Nanobody substitutions against a DUF2283 domain-containing protein

The target is a DUF2283 domain-containing protein from Chloroflexota: MAEAQVECRSDHDYIGRPLAFYWQDQRVVVEAVLLDKRIPTGYSFLVLTEKGDRFELDYDIDKDQWSVHQK

The starting nanobody, numbered sequentially along its chain: EVQLVESGGGLVQPGGSLRLSCAASGFTVRGYPVAWFRQAPGKEREGVSGIRSGMRSTYYADSVKGRFTISSDNAKNTVYLQMNSLRPEDTAVYYCARLDFSGTSTSIRDAVAYWGKGTLVTVSS

Folding the sequences together gives this model.
């Protein structure tokens, strides 16, 4: 099966936390979720990576698709 | 106004089953994480299960894994907790909650923004 573009986990700390994502064919590890908000099409996560970069990870509920944007 | 109303609690024998309902208003259950907590007498309120239905993501505490199932009906704006193989230690008031995670949240308990009023489940002969 193809790998998911954003890897998420649910546990006693967080429901649906992004842990890592693929960007330019590289797996990027999430250090922290800075924002977790509802947007018209689904969910938007602002994340801080282990390298200190910020990314917006947007999930479209109806399409079951992620989009990834460096900030 | 955000509201969460639990129902379905009652008295059941060990090994029995109950289905709890959490009817939500003021928000869509599809749009926010929702969780069940429980509180037994003299104990702290603890997380039982959670769902982020828009992502089809679920969580279960180890003590209930394999026995409880969380689900949602987005058309009825309702979250369910199917509780099977009930044990006396499952006796508690069960609460439905909406979670709002932030950059400072450290647990699902810390993320609770709204609580329901609770429904009592008693597992006893």
């Amino acid at each position: 099966m193809a790998e998911a573009q954003v890897e998420c986990r649910s546990d006693h700390d967080y429901i649906g936390r992004p842990l890592a994502f693929y960007w330019q064919d590289q797996r990027v590890v999430v250090e922290a979720v800075l924002l977790d908000k509802r947007i018209p099409t689904g969910y938007s996560f602002l994340v801080l990576t282990e390298k200190g970069d910020r990314f917006e990870l947007d999930y479209d509920i109806d399409k079951d698709q992620w989009s990834v944007h460096q900030k | 106004e955000v509201q969460l109303v639990e129902s379905g609690g009652g008295l059941v024998q060990p090994g029995g089953s109950l289905r709890l309902s959490c009817a939500a208003s003021g928000f869509t259950v599809r749009g926010y994480p929702v969780a069940w907590f429980r509180q037994a007498p003299g104990k702290e309120r603890e997380g039982v299960s959670g769902i982020r239905s828009g992502m089809r993501s679920t969580y279960y505490a180890d003590s209930v894994k394999g026995r409880f199932t969380i689900s949602s009906d987005n058309a009825k704006n309702t979250v369910y907790l199917q509780m099977n193989s009930l044990r006396p230690e499952d006796t508690a008031v069960y609460y439905c909650a909406r979670l709002d995670f932030s950059g400072t949240s450290t647990s699902i308990r810390d993320a609770v923004a709204y609580w329901g009023k609770g429904t009592l489940v008693t597992v006893s002969s």

All structures and binding outcomes described here were predicted by computer, and none was measured.

1. Y59F, in the binder's CDR2, left predicted binding essentially unchanged. The tyrosine lay against target S10, D11, H12 and I15, where a strand runs into a loop, and phenylalanine covered the same residues. The hydroxyl therefore seemed to add little. The starting design remained the parent sequence.

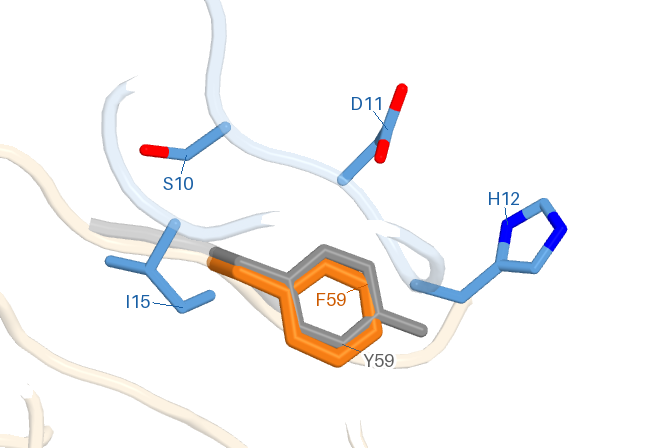
Y59F beside target S10, D11, H12 and I15, with the old side chain in gray, the new one in orange and target residues in blue. These views use one predicted model apiece and draw its polar contacts as dashes; the description keeps to bonds found in a majority of the models.

2. Y59I, at the same position, gave a predicted loss. Isoleucine still reached target S10, D11 and I15, but not H12. Elsewhere, binder P33 came away from target I15, and the hydrogen bonds from binder S57 to target S10 and from the binder I108 backbone to target D13 disappeared. Since phenylalanine had been tolerated, this patch probably needed a broad, flat ring more than hydrophobicity alone.

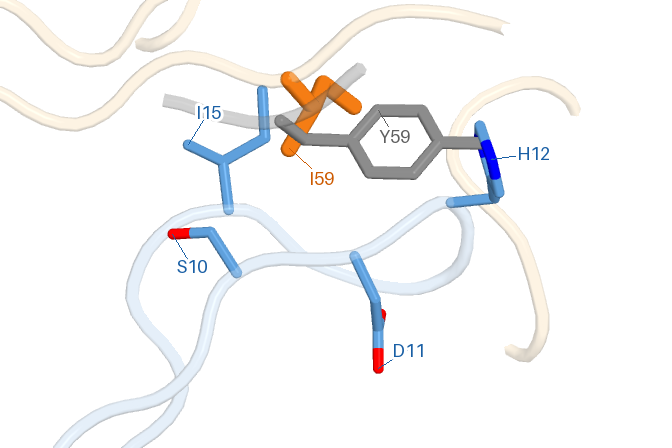
Y59I with target S10, D11, H12 and I15.

3. A predicted loss followed S107K in CDR3. Serine only grazed the target loop at H12 and D13, and lysine did no more, forming no salt bridge despite the nearby aspartate. The adjacent binder I108 lost its backbone hydrogen bond to target D13, and binder G54 lost its bond to target Y43. The long side chain may have disturbed how CDR3 met the loop.

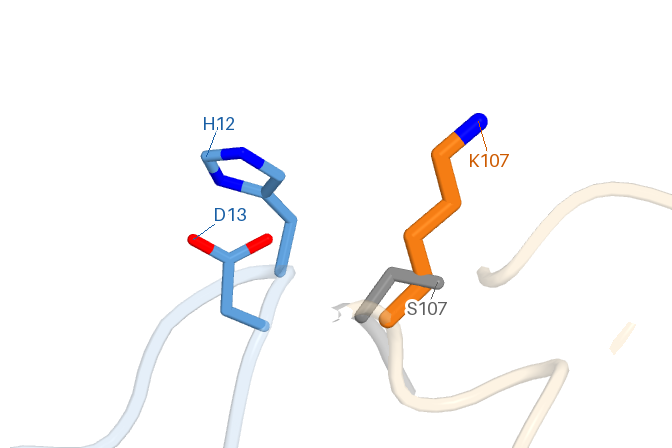
S107K near target H12 and D13.

4. F101W, also in CDR3, produced a large predicted loss. Phenylalanine rested on target Y14, I15 and D36. Tryptophan kept Y14 and D36 but exchanged I15 for D13, trading a hydrophobic partner for a charged one. I15 was a hub shared by all three CDRs, and the larger indole apparently could not settle against it as the phenyl ring had.

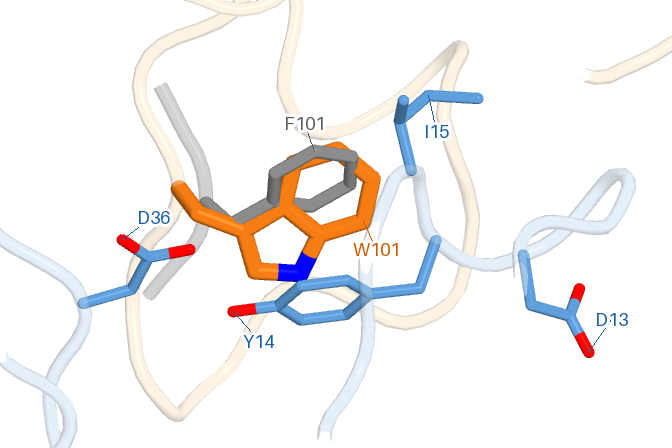
F101W among target D13, Y14, I15 and D36.

5. The CDR2 design M55D also came out as a large predicted loss. Methionine nestled among target C8, G16, Y43, F45, Y59 and W66, a largely aromatic pocket well suited to a flexible, nonpolar chain. Aspartate reached only the target's Y43 and Y59. Binder R52 gained packing and a hydrogen bond at target G16 but lost its D36 salt bridge and its contact with F45, while binder S57 lost its bond to target S10. A short, charged group probably left the pocket underfilled and was costly to remove from water.

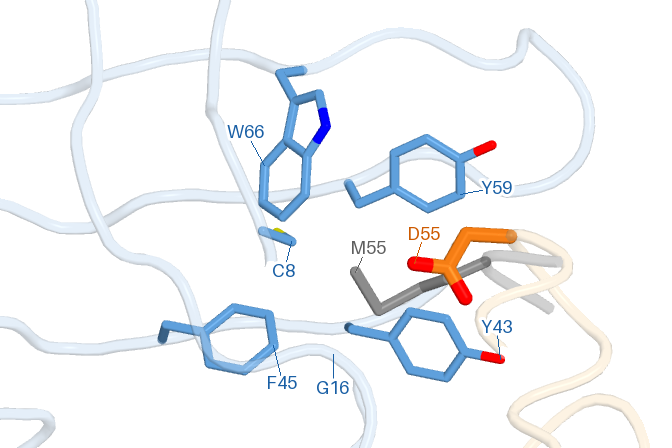
M55D with target C8, G16, Y43, F45, Y59 and W66.

6. With S57E, in CDR2, came a predicted gain. Serine had hydrogen-bonded to target S10, and glutamate kept that bond while also lying against G16. Its extra length plausibly let it bond and pack at once. The gain came even though binder P33 lost contact with target I15 and binder G54 lost its hydrogen bond to target Y43. This design became the parent sequence.

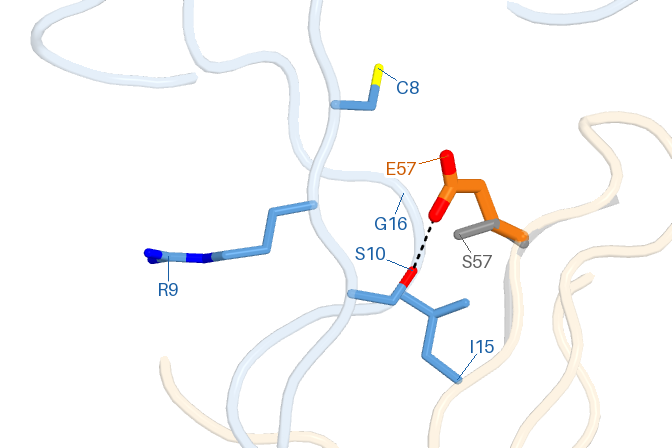
S57E alongside target C8, R9, S10, I15 and G16.

7. R56S, on the new parent sequence, led to a predicted loss. This CDR2 arginine formed a salt bridge with target D64, whereas the short, neutral serine found no lasting partner. Binder G54 recovered its hydrogen bond to target Y43, but that evidently did not make up for the missing charge pair.

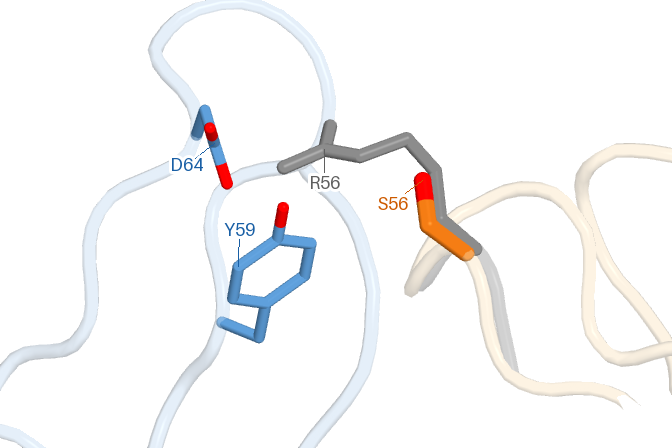
R56S near target Y59 and D64.

8. Shortening the CDR2 glutamate with E57D caused a large predicted loss. Aspartate retained both the hydrogen bond to target S10 and the contact with G16, and the only contact lost was between binder R52 and target I15. That hardly explained so large an effect. Still, the comparison argued that negative charge alone had not made glutamate favorable, and that its reach or geometry mattered.

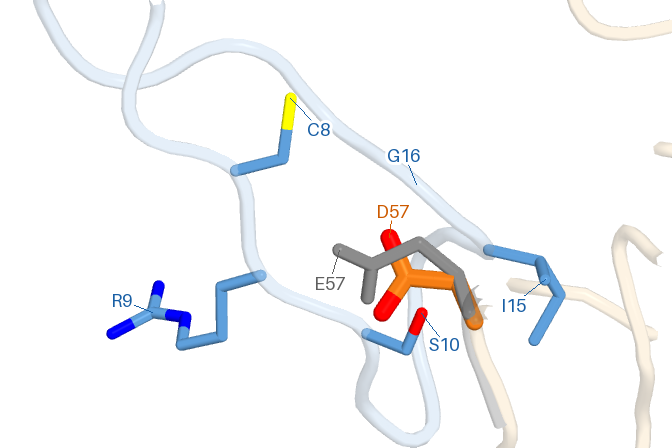
E57D alongside target C8, R9, S10, I15 and G16.

9. S107R in CDR3 resulted in a large predicted loss. In the current parent sequence, the serine made a backbone-to-backbone hydrogen bond with target D13. Arginine lost this bond and merely brushed H12 and D13. As with lysine, a positive charge near the aspartate yielded no salt bridge, which suggested that close backbone approach counted for more here than charge complementarity.

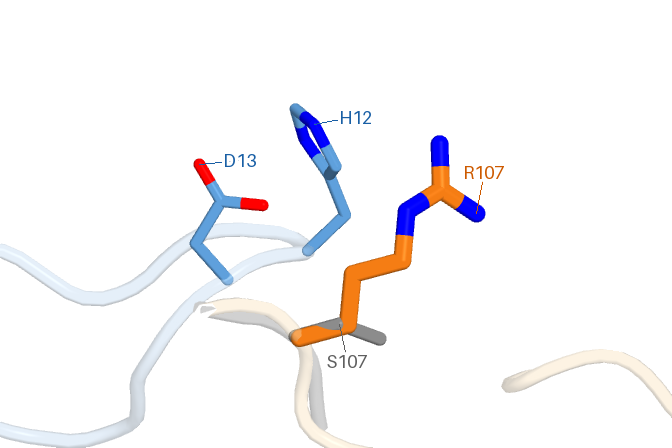
S107R near target H12 and D13.

10. For R56P, in CDR2, the outcome was a predicted loss. The salt bridge to target D64 vanished, and proline made no persistent contact in its place. Backbone hydrogen bonds also shifted: binder R30 switched from target Y43 to R38, binder S53 bonded to target Y43, and binder G54 to target Y59. Binder M55 meanwhile lost target G16 and F45. Proline may have reshaped the loop, but the feature shared with R56S was the missing salt bridge, making that the simplest explanation for both.

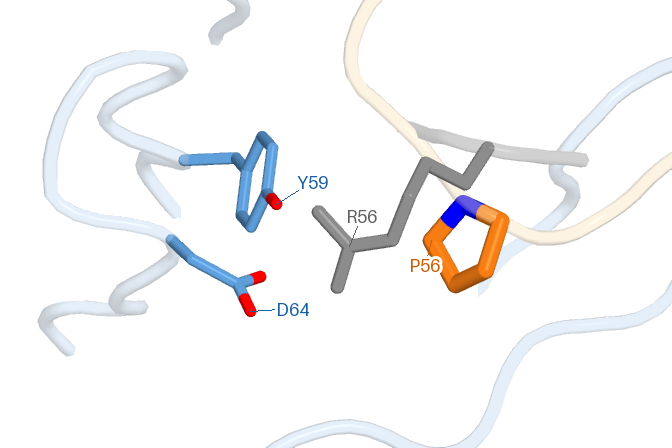
R56P near target Y59 and D64.

11. G54N, in CDR2, brought a large predicted loss. Glycine sat at the fringe of target Y43, Y59 and I61, while asparagine made a backbone hydrogen bond to target Y59 and leaned on I61. In CDR1, the backbone bond to target Y43 passed from binder R30 to G31 and Y32, and the binder's own Y59 lost target S10. The new contacts did not account for the result. One possibility is that the turn ahead of binder M55 needed glycine's small size or backbone freedom.

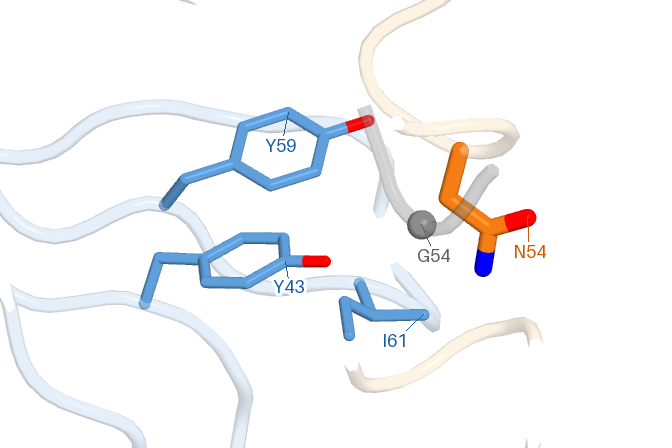
G54N with target Y43, Y59 and I61.

12. Predicted binding was about the same after Y32F in CDR1. Tyrosine made only glancing contact with target Y43, and phenylalanine lay against R38 instead. An aromatic ring can pack well along an arginine side chain, but this brought no evident advantage, and the hydroxyl appeared dispensable. The substitution was not carried forward.

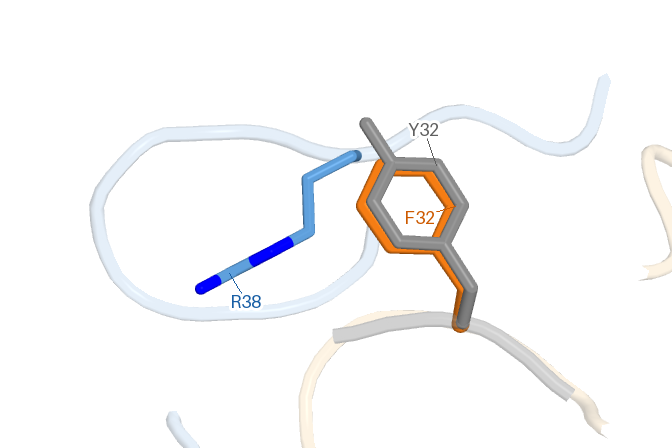
Y32F beside target R38.

13. G31F, one residue earlier in CDR1, yielded a predicted gain. Glycine had scarcely reached target R38 and Y43. The phenyl ring packed against R38, G42 in the following loop, and the helical residue I61, which binder R30 no longer contacted. The ring probably filled unused space and buried nonpolar surface at the edge of the site. This design, carrying S57E and G31F, became the parent sequence.

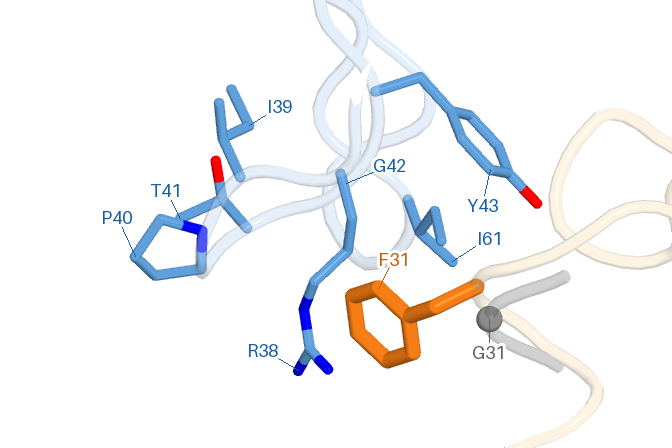
G31F with target R38, I39, P40, T41, G42, Y43 and I61.

14. Replacing a CDR3 glycine, in G103W, gave a predicted loss. Glycine lay just within reach of target V33 and L34, and tryptophan made similarly slight contact farther along the strand, at L35 and D36. Unlike the ring at binder position 31, this one found no surface to settle on, and it may have cost the loop useful flexibility.

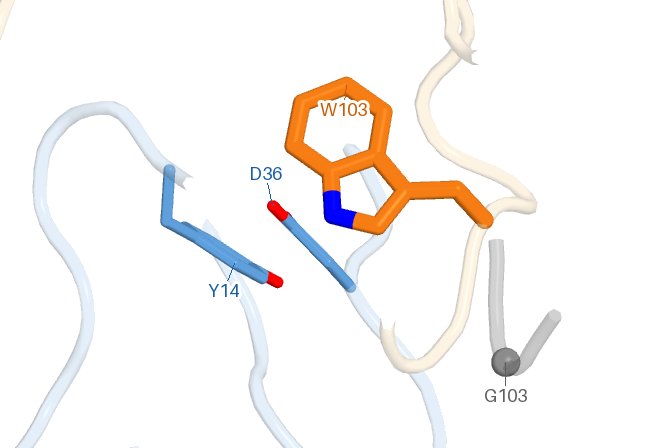
G103W near target Y14 and D36, with the previous binder overlaid on the new pose.

15. S102A, next door in CDR3, registered a large predicted loss. Serine only skimmed target V33, and alanine had no consistent target contact, so the contacts offered little explanation. The hydroxyl might have helped hold CDR3 in shape beside binder F101, though that remained conjecture.

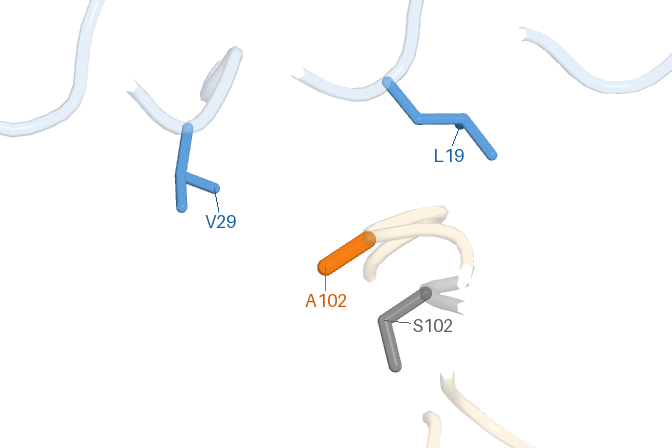
S102A with target L19 and V29, showing the previous binder overlaid on the new pose.

16. At the start of CDR2, G50P incurred a large predicted loss. Glycine had only marginal contact with target I15, and the proline design could not be placed reliably on the target, so its contacts could not be interpreted. Proline adds bulk, restricts the backbone and removes an amide hydrogen, any of which could have upset the strand leading to binder R52.

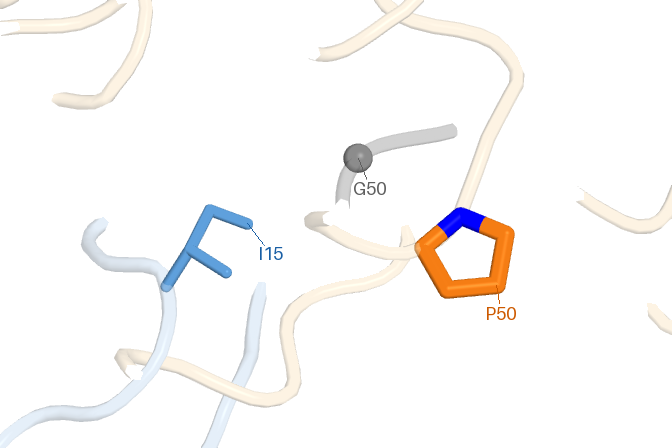
G50P near target I15, with the variant overlaid on the parent sequence's pose.

17. G50Q likewise ended in a large predicted loss. The glycine's slight contact with target I15 again gave way to a complex with no dependable binding orientation. Glutamine lacks proline's backbone restrictions, so the shared outcome pointed to a need for glycine itself, perhaps because there was little room for a side chain near I15.

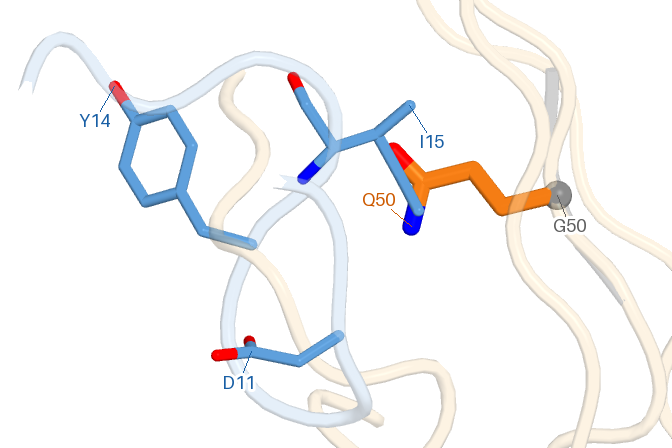
G50Q with target D11, Y14 and I15, showing the variant overlaid on the parent sequence's pose.

The best design overall was design 13, combining G31F and S57E. It showed a predicted gain over the starting nanobody and a confidently modelled interface. In that model, binder P33 again touched target I15 and binder G54 again bonded to target Y43, so those contacts were compatible with S57E.

Its sequence was: EVQLVESGGGLVQPGGSLRLSCAASGFTVRFYPVAWFRQAPGKEREGVSGIRSGMRETYYADSVKGRFTISSDNAKNTVYLQMNSLRPEDTAVYYCARLDFSGTSTSIRDAVAYWGKGTLVTVSS

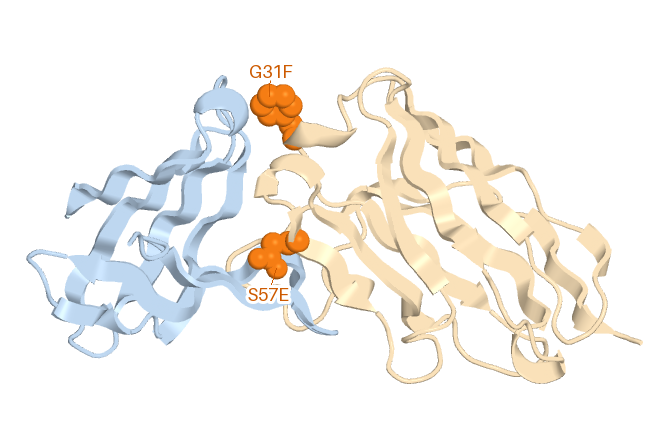
The whole final complex, with the target in pale blue, the binder in pale orange and the side chains that differ from the start as orange spheres.

For this target, the predictions favored a nonpolar core with well-placed polar contacts around it. Binder M55 filled the pocket formed by target C8, G16, Y43, F45, Y59 and W66. Phenylalanine at binder position 101 covered target Y14 and I15, and another at 31 bridged target R38, G42 and I61. Binder position 59 did best with an aromatic ring, tyrosine or phenylalanine, over target S10 to H12. Around these, the predictions favored arginine at binder 56 for target D64, and glutamate at 57 for target S10 and G16.

Other binder residues held the modelled interface together but were never substituted, so their preferences remained untested. R30 paired with target D62, R52 paired with D36 and bonded to the I15 backbone, and I108 lay along target H12 to I15, bonding backbone to backbone with H12 and D13.

The predictions disfavored aspartate at binder 55 or 57, isoleucine at 59, tryptophan at 101, long basic side chains at 107, and removal of the arginine at 56. They also favored keeping binder G50, G54, S102 and G103, although these made few direct contacts. A small residue near this target was seldom free space, and added bulk was predicted to help only where the new side chain had a surface to lie against and suited its shape.